# A minibinder against a scallop diamine acetyltransferase 2-like protein

The binder covered a helix of the target and the loops around it, a surface where hydrophobic side chains lay between charged ones. The target was a diamine acetyltransferase 2-like protein from the scallop family Pectinidae, and the binder was a helical protein of 77 residues.

Target sequence: MSEFTIRRADEEDKEEIYRMCVVNICATLRQKELAKFSDDVVTTTPESLRRDRKFYESFVVEASPNTDAASKSLIGYALYYYSFSSWDGRSAFLNDIYVCPKHRGKGIGSTLLKRVAQDVVENGCVLLEWCVLNYNTSAIEFYKSKGAIDLTETDRIHVYRLPTESLEKLAK

Starting binder: SPMLDDDEKREVYEDLADVAIAMVANGATLEQYDKKVALMRSLLLALQPFMEDEDFDRIWSGLSETFDRARAEIAAQ

Predicted structure:
Amino acid sequence: MSEFTIRRADEEDKEEIYRMCVVNICATLRQKELAKFSDDVVTTTPESLRRDRKFYESFVVEASPNTDAASKSLIGYALYYYSFSSWDGRSAFLNDIYVCPKHRGKGIGSTLLKRVAQDVVENGCVLLEWCVLNYNTSAIEFYKSKGAIDLTETDRIHVYRLPTESLEKLAK
Amino acid sequence: SPMLDDDEKREVYEDLADVAIAMVANGATLEQYDKKVALMRSLLLALQPFMEDEDFDRIWSGLSETFDRARAEIAAQ
Repeated sequence: MSEFTIRRADEEDKEEIYRMCVVNICATLRQKELAKFSDDVVTTTPESLRRDRKFYESFVVEASPNTDAASKSLIGYALYYYSFSSWDGRSAFLNDIYVCPKHRGKGIGSTLLKRVAQDVVENGCVLLEWCVLNYNTSAIEFYKSKGAIDLTETDRIHVYRLPTESLEKLAK
Repeated sequence: SPMLDDDEKREVYEDLADVAIAMVANGATLEQYDKKVALMRSLLLALQPFMEDEDFDRIWSGLSETFDRARAEIAAQ
């Protein structure tokens, strides 16, 4: 008997997704404790998630109604977007995968990743890509067990970003 | 919308406190530190609607004590 279900997110989920995103960002900041300090701020809101819904896809995890006492609480989510590679064609980038702490170790994360992969394949994509912090050895081992390869190691590609001010200056 | 459970609240508290502590150990400047604390405070405020007022006040106060202590350590370096 399944103690959770996975479904595509709808507009009413955006506040809970945002809550989980912020919790996930706090954990990410801790994992970057040895990284370069950044001036970034969180600019997203539940309303911005609704506004920009066509730029991303999301699945949510609901705890089973019969096992969660009070409500239809979301206990996890995945957020990804479709992209295009001039080398490989249609692709997708997994931005977030998150499971609430007390529900970890139950295969929810693996099932979420599988559901994303199914959607990505169904949409004609040939690749699913993501980033993982180098300190997150358990996640890296998990991804490698699914056949993922480390492009930083094999291809020596640098990821560059123009922050907002620089981008706006260049675009003038 | 559902409230943070006790595990999520504890994890947020510990994660943000650990950022401040790590920045002291990593030799951050006061400017770097103050910018990071501003970010961490904005994250706490974003979570405020998902907590009881008592829990938010307790977390905010406890982290503020940690942030003030870490700042003093950086200033003394």

Every structure and outcome here reflects how a prediction model saw the interface, and none was measured in a laboratory. Each mutant was built from, and compared with, the best design so far, called the template. Substituted residues always belong to the binder.

## The binder's N-terminus and the target's central helix

The first mutant changed Leu4 to Asp and Glu8 to Gln. Leu4 had rested against target Arg19, and Glu8 had formed a salt bridge with it. The modelled interaction stayed about level, and the template was kept. Asp4 found no lasting partner, but Gln8 hydrogen-bonded to target Arg19 and touched Cys100, suggesting that a neutral polar group could serve here.

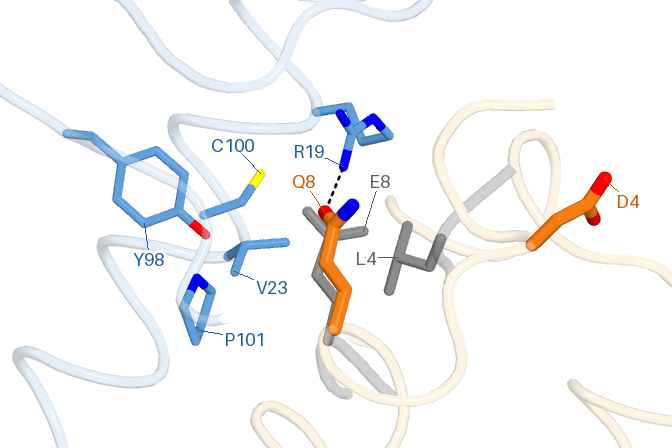
Glu8 to Gln and Leu4 to Asp near target Arg19 and Cys100, with old side chains gray, new ones orange and target residues blue. Here and below, any dashes link polar atoms that lie close in one sampled model; a bond that most other predictions lack is treated as absent in the text.

Next came Asp5 to Glu, Asp18 to Asn, Gln32 to Glu and Leu43 to Phe. The aspartates had paired with target Lys102 and Arg30 respectively, Gln32 had been free, and Leu43 had covered target Val22, Ile25 and Cys26. This mutant scored alongside the template and was set aside. Both salt bridges disappeared, while Phe43 kept the leucine's contacts and added target Leu29. Either those bridges mattered little or the extra packing compensated.

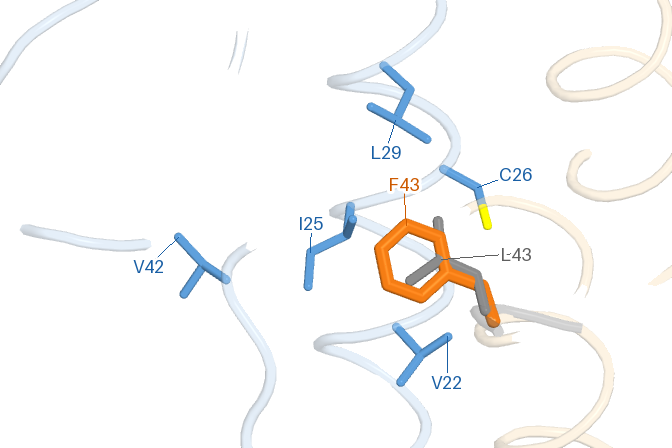
Leu43 to Phe beside target Val22, Ile25, Cys26 and Leu29.

Pro2 to Val and Leu16 to Phe replaced residues touching target Glu16 and Cys26, respectively. The modelled interface deteriorated. Both contacts survived, and Val2 added a backbone hydrogen bond to target Arg19, but binder Leu43 lost target Cys26. The bulkier Phe16 may have crowded that spot.

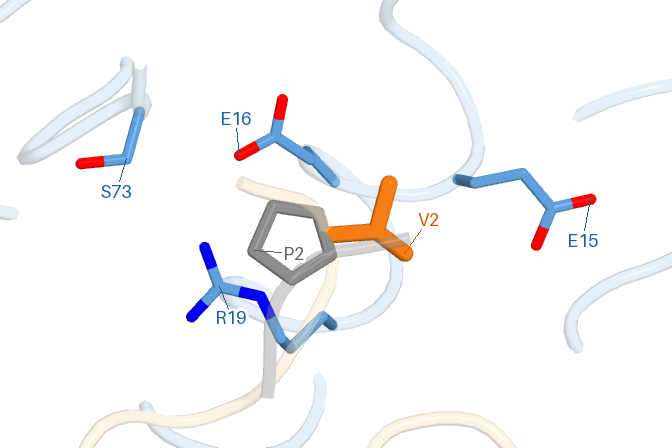
Pro2 to Val near target Glu16 and Arg19.

Another mutant combined Asp5 to Ser, Glu11 to Tyr, Asp15 to Ser and Gln77 to Arg. The acids had formed salt bridges with target Lys102, Arg104 and Arg30, in that order, and Gln77 had made no steady contact. The prediction hardly moved, leaving the template in place. Those bridges vanished, but Tyr11 lay across target Val23, Ala27 and Pro101, perhaps trading charge pairing for nonpolar contact.

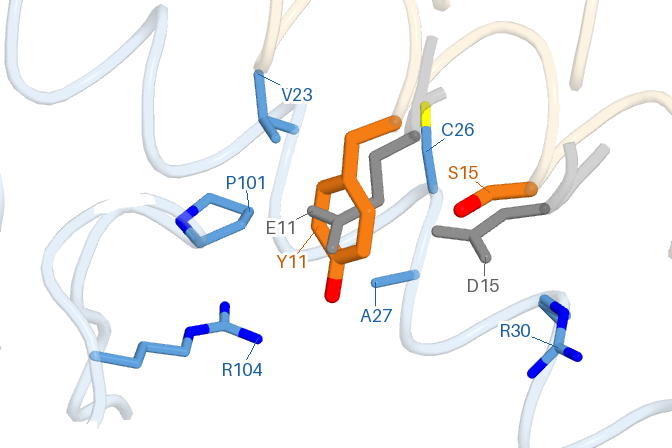
Glu11 to Tyr and Asp15 to Ser near target Val23, Ala27, Arg30, Pro101 and Arg104.

## Around target Leu29 and Cys26

Met3 to Arg altered an unengaged loop residue, and Leu39 to Tyr a second-helix residue touching target Leu29. The modelled interaction got stronger, and this mutant became the template. Tyr39 kept that contact and hydrogen-bonded to the backbone of target Val42, while Arg3 only grazed the target. Binder Lys36 also gained a salt bridge to target Glu33. Tyrosine, offering both a ring and a hydroxyl, was the likelier contributor, though it was not tested alone.

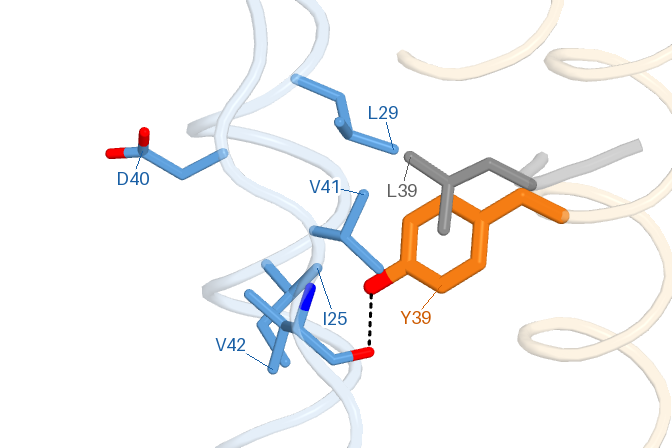
Leu39 to Tyr among target Ile25, Leu29 and Val42.

Tyr39 to Trp was then paired with Leu43 to Gln, changing that tyrosine and the leucine over target Val22, Ile25 and Cys26. The mutant scored far below the template. Trp39 touched target Ile25 and Leu29 without the hydrogen bond, and Gln43 merely brushed Val22. A polar amide probably suited this greasy patch poorly.

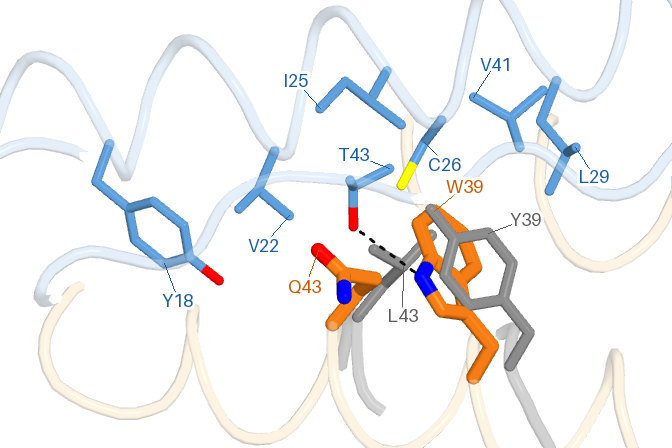
Tyr39 to Trp and Leu43 to Gln near target Val22, Ile25, Cys26 and Leu29.

In the first helix, Leu16 to Trp and Met23 to Tyr replaced residues lying against target Cys26 and Glu33. The pair was expected to hurt badly, and the binder could no longer be placed reliably. Crowding by the larger rings was plausible, but there were no trustworthy contacts to confirm it.

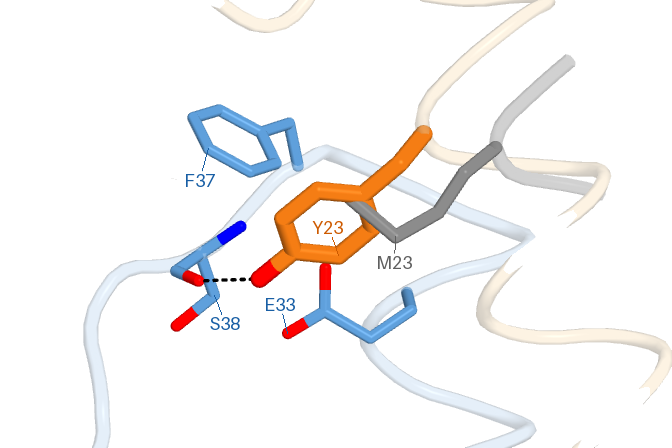
Met23 to Tyr near target Glu33 and Phe37.

## From target Arg19 to the loop beyond Arg30

The next mutant carried Leu4 to Ala, Asp18 to Tyr, Lys36 to Gly and Phe50 to Lys. On the target, Leu4 had touched Arg19, Asp18 had paired with Arg30, Lys36 with Glu33 and Asp39, and Phe50 had met Glu15 and Arg19. It came out far behind in the prediction, with no dependable binding position. Glycine may have loosened the second helix, and Lys50 may have repelled target Arg19.

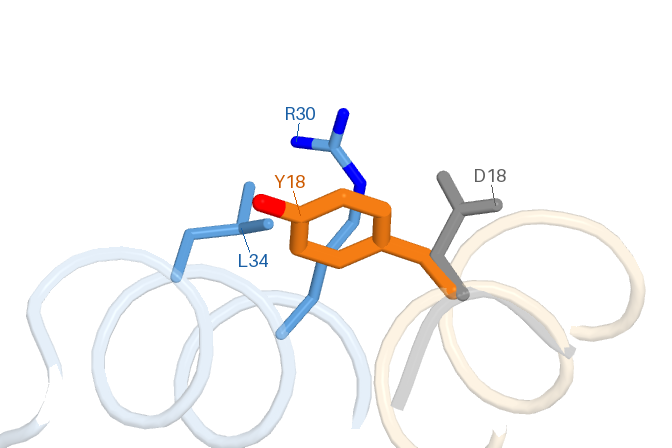
Asp18 to Tyr, laid onto the template's pose, near target Arg30 and Leu34.

Leu16 to Phe, Asp18 to Phe, Leu43 to Tyr and Phe50 to Tyr followed. Both leucines had touched target Cys26, Asp18 had paired with target Arg30, and Phe50 had met target Glu15 and Arg19. The modelled interface deteriorated sharply. All the new rings found partners, but Tyr43 left target Val22 and Cys26, and binder Val12 and Asp15 lost contacts along the same target helix. The added bulk possibly pushed the helices apart.

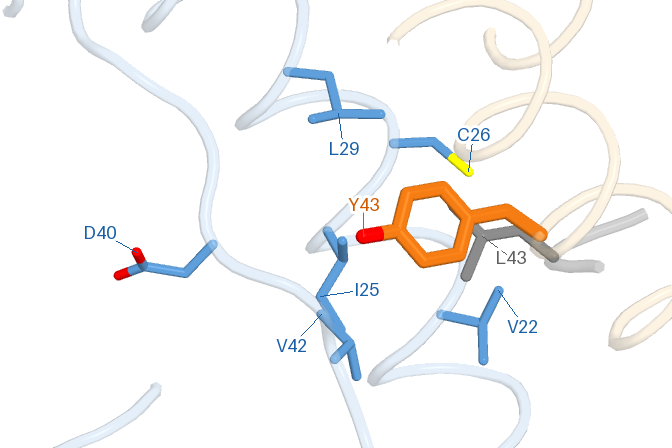
Leu43 to Tyr near target Val22, Ile25, Cys26, Leu29 and Val42.

Glu14 to Asp, Asp15 to Ser, Asn26 to Ile and Lys36 to Met came together. Glu14 had been free, and Asp15 had touched target Cys26, Ala27 and Arg30. Asn26 had hydrogen-bonded to target Glu33, and Lys36 had paired with target Glu33 and Asp39. This mutant scored above the template and replaced it. Ile26 settled against target Leu34 and Ala35, and Met36 against Leu29 and Phe37, while Ser15 made only light contact. Nonpolar packing on this loop apparently outweighed the lost polar bonds, including that of binder Tyr39, although no substitution was isolated.

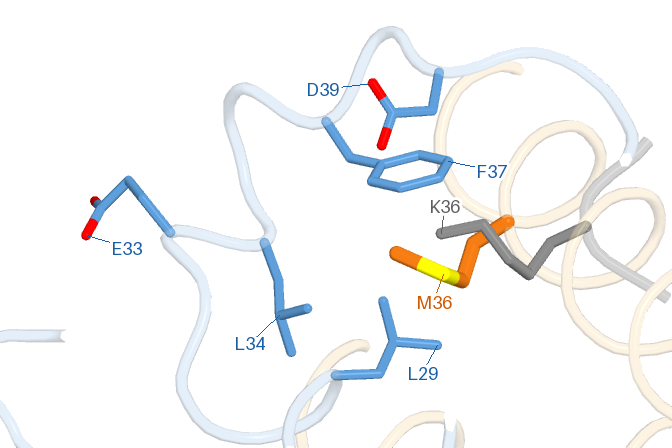
Lys36 to Met among target Leu29, Glu33, Phe37 and Asp39.

The new template received Glu11 to Gly, Ile26 to Leu, Ser42 to Thr and Leu43 to Val. Glu11 had paired with target Arg104, Ile26 had covered target Leu34 and Ala35, Ser42 had hydrogen-bonded to the backbone of target Val42, and Leu43 had sat on the central hydrophobic patch. The modelled interaction got much weaker. Gly11 and Thr42 had no steady partners, and Leu26 and Val43 only skimmed the surface. Valine was probably too short, but the losses were widespread.

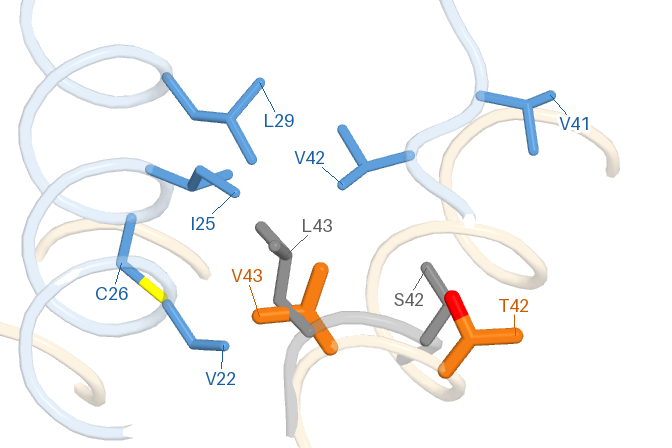
Leu43 to Val and Ser42 to Thr near target Val22, Cys26, Val41 and Val42.

## The charged flanks

Glu8 to Leu changed a residue bonded to target Arg19 and Tyr98, and Met40 to Trp one touching target Leu29. The prediction put this mutant far behind. Leu8 still met target Cys100 and Pro101 but could make neither polar bond, and Trp40 scarcely reached Leu29. Since glutamine had been tolerated earlier, position 8 may have needed hydrogen bonding more than charge.

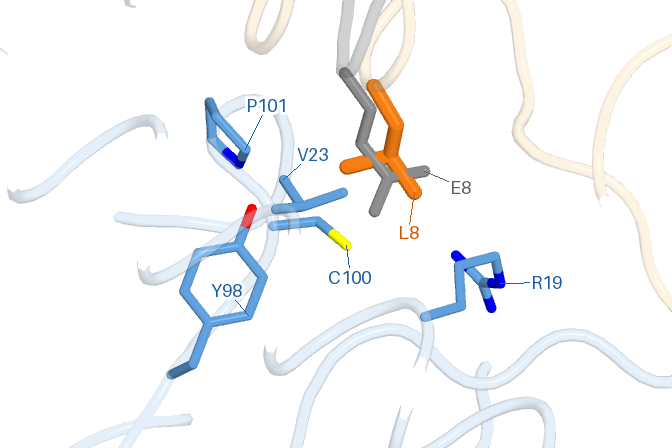
Glu8 to Leu among target Arg19, Tyr98, Cys100 and Pro101.

Asp18 to Glu lengthened the partner of target Arg30, and Phe50 to Glu replaced a ring lying on target Glu15, Tyr18 and Arg19. The changes were expected to hurt. Glu18 lost the salt bridge, and Glu50 retained only target Arg19. Asn18 had lost that bridge without evident cost, so the missing ring seemed the likelier cause.

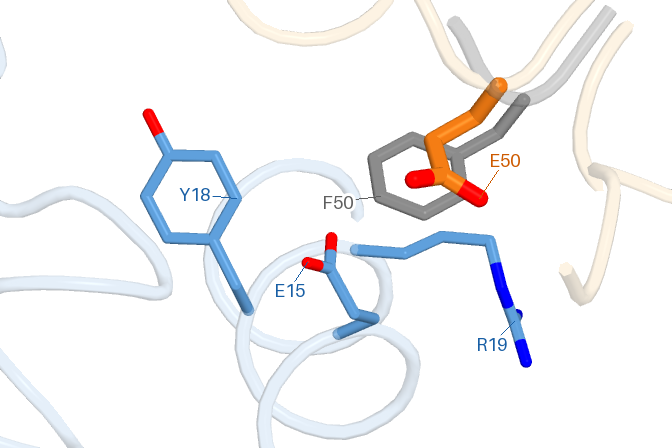
Phe50 to Glu beside target Glu15, Tyr18 and Arg19.

## The binder's second helix and its neighbors

One mutant joined Glu8 to Arg, Asp18 to Ile, Tyr39 to Phe and Ala46 to Met. The acids had paired with target Arg19 and Arg30, Tyr39 had nestled among target Ile25, Leu29, Phe37, Asp40 and Val41, and Ala46 had faced target Tyr18 and Val22. It scored far below the template, and its placement was uncertain. Arg8 might have repelled target Arg19, or Met46 might have lacked room.

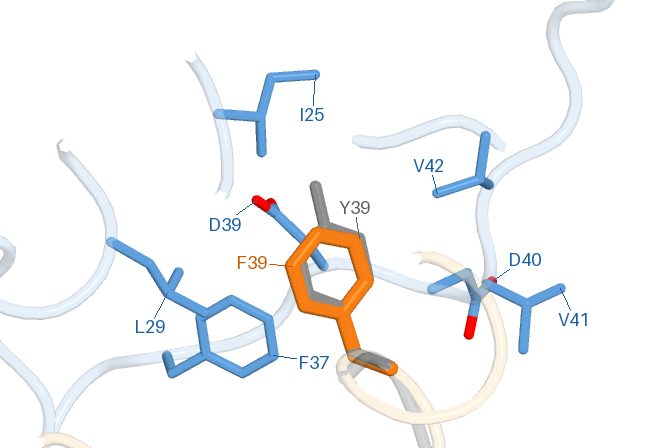
Tyr39 to Phe, laid onto the template's pose, among target Ile25, Leu29, Phe37 and Val41.

Tyr39 to Phe recurred with Leu43 to Val, Ala46 to Ser and Leu47 to Val. Beyond the tyrosine's pocket, the old residues had covered the target helix from Tyr18 to Cys26. The modelled interface got much worse. Ser46 hydrogen-bonded to target Tyr18, but on the target Phe39 lost Ile25 and Phe37, Val43 kept only Val42, and Val47 lost Val23. The shorter side chains probably left the core underfilled.

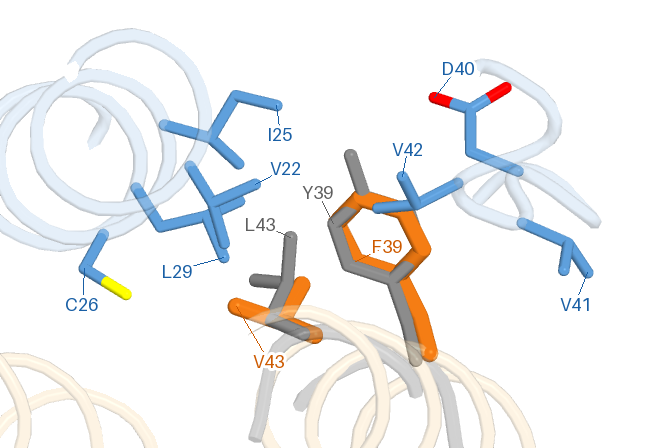
Tyr39 to Phe and Leu43 to Val near target Val22, Ile25, Leu29 and Val42.

Pro2 to Arg, Val12 to Trp, Met36 to Glu and Met40 to Gly were made together. Pro2 had touched target Glu16, Val12 had met target Val23 and Cys26, and both methionines had contacted target Leu29. The mutant came out far behind, with no convincing arrangement of the complex. Overfilling position 12 or stripping the cover from target Leu29 could each have contributed.

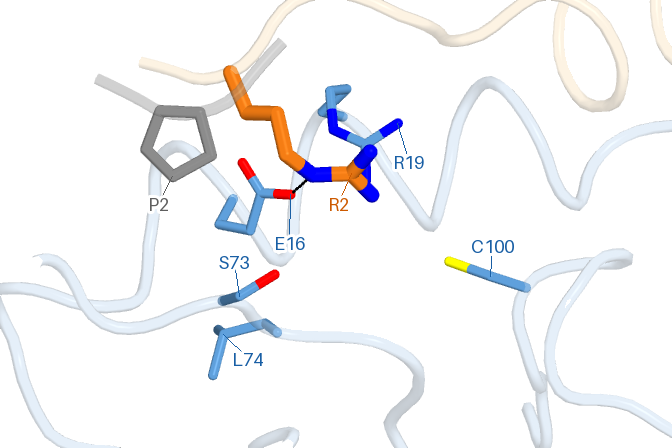
Pro2 to Arg near target Glu16 and Arg19.

Ala22 to Phe, Lys35 to Arg, Tyr39 to Phe and Leu43 to Tyr formed another mutant. Ala22 and Lys35 had brushed the target loop, Tyr39 had filled its pocket, and Leu43 had covered the central patch. The modelled interaction weakened greatly. Phe22 reached target Leu34, but binder Val19 and Ile26 lost it, suggesting displacement. Arg35 had no steady partner, Phe39 kept only target Asp40, and Tyr43 again missed target Cys26.

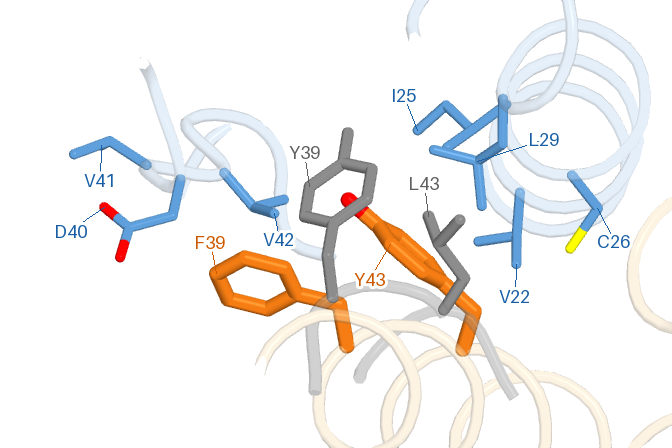
Tyr39 to Phe and Leu43 to Tyr near target Val22, Cys26, Leu29 and Asp40.

## The whole interface

The best design carried Met3 to Arg, Glu14 to Asp, Asp15 to Ser, Asn26 to Ile, Lys36 to Met and Leu39 to Tyr. It scored far above the start, with a confidently predicted interface.

Final binder: SPRLDDDEKREVYDSLADVAIAMVAIGATLEQYDKMVAYMRSLLLALQPFMEDEDFDRIWSGLSETFDRARAEIAAQ

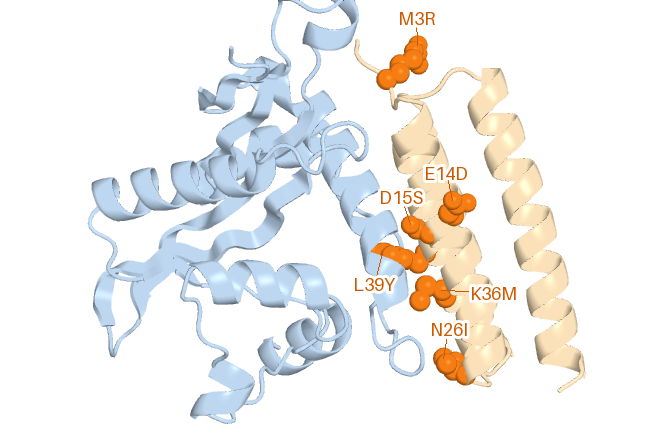
The final complex, with the target pale blue, the binder pale orange and side chains that differ from the start as orange spheres.

The predictions favored close-fitting hydrophobic cover for target Val22, Val23, Ile25, Cys26 and Leu29, supplied by binder Val12, Leu16, Val19, Met40, Leu43 and Leu47. Position 43 tolerated Phe, whereas mutants carrying Val, Gln or Tyr there fell far behind. Against the target loop from Leu34 to Val42, they favored nonpolar Ile26 and Met36, with Tyr at 39. At the flanks, they preferred a hydrogen-bonding Glu or Gln at 8 and Phe at 50, while the salt bridges from binder positions 5, 11, 15 and 18 appeared replaceable.

Because substitutions came in groups, the warnings remained inferences. The predictions argued against large rings at binder positions 12 and 16, shortened core leucines, glycine in the helices, and positive charge facing target Arg19 from positions 8 or 50.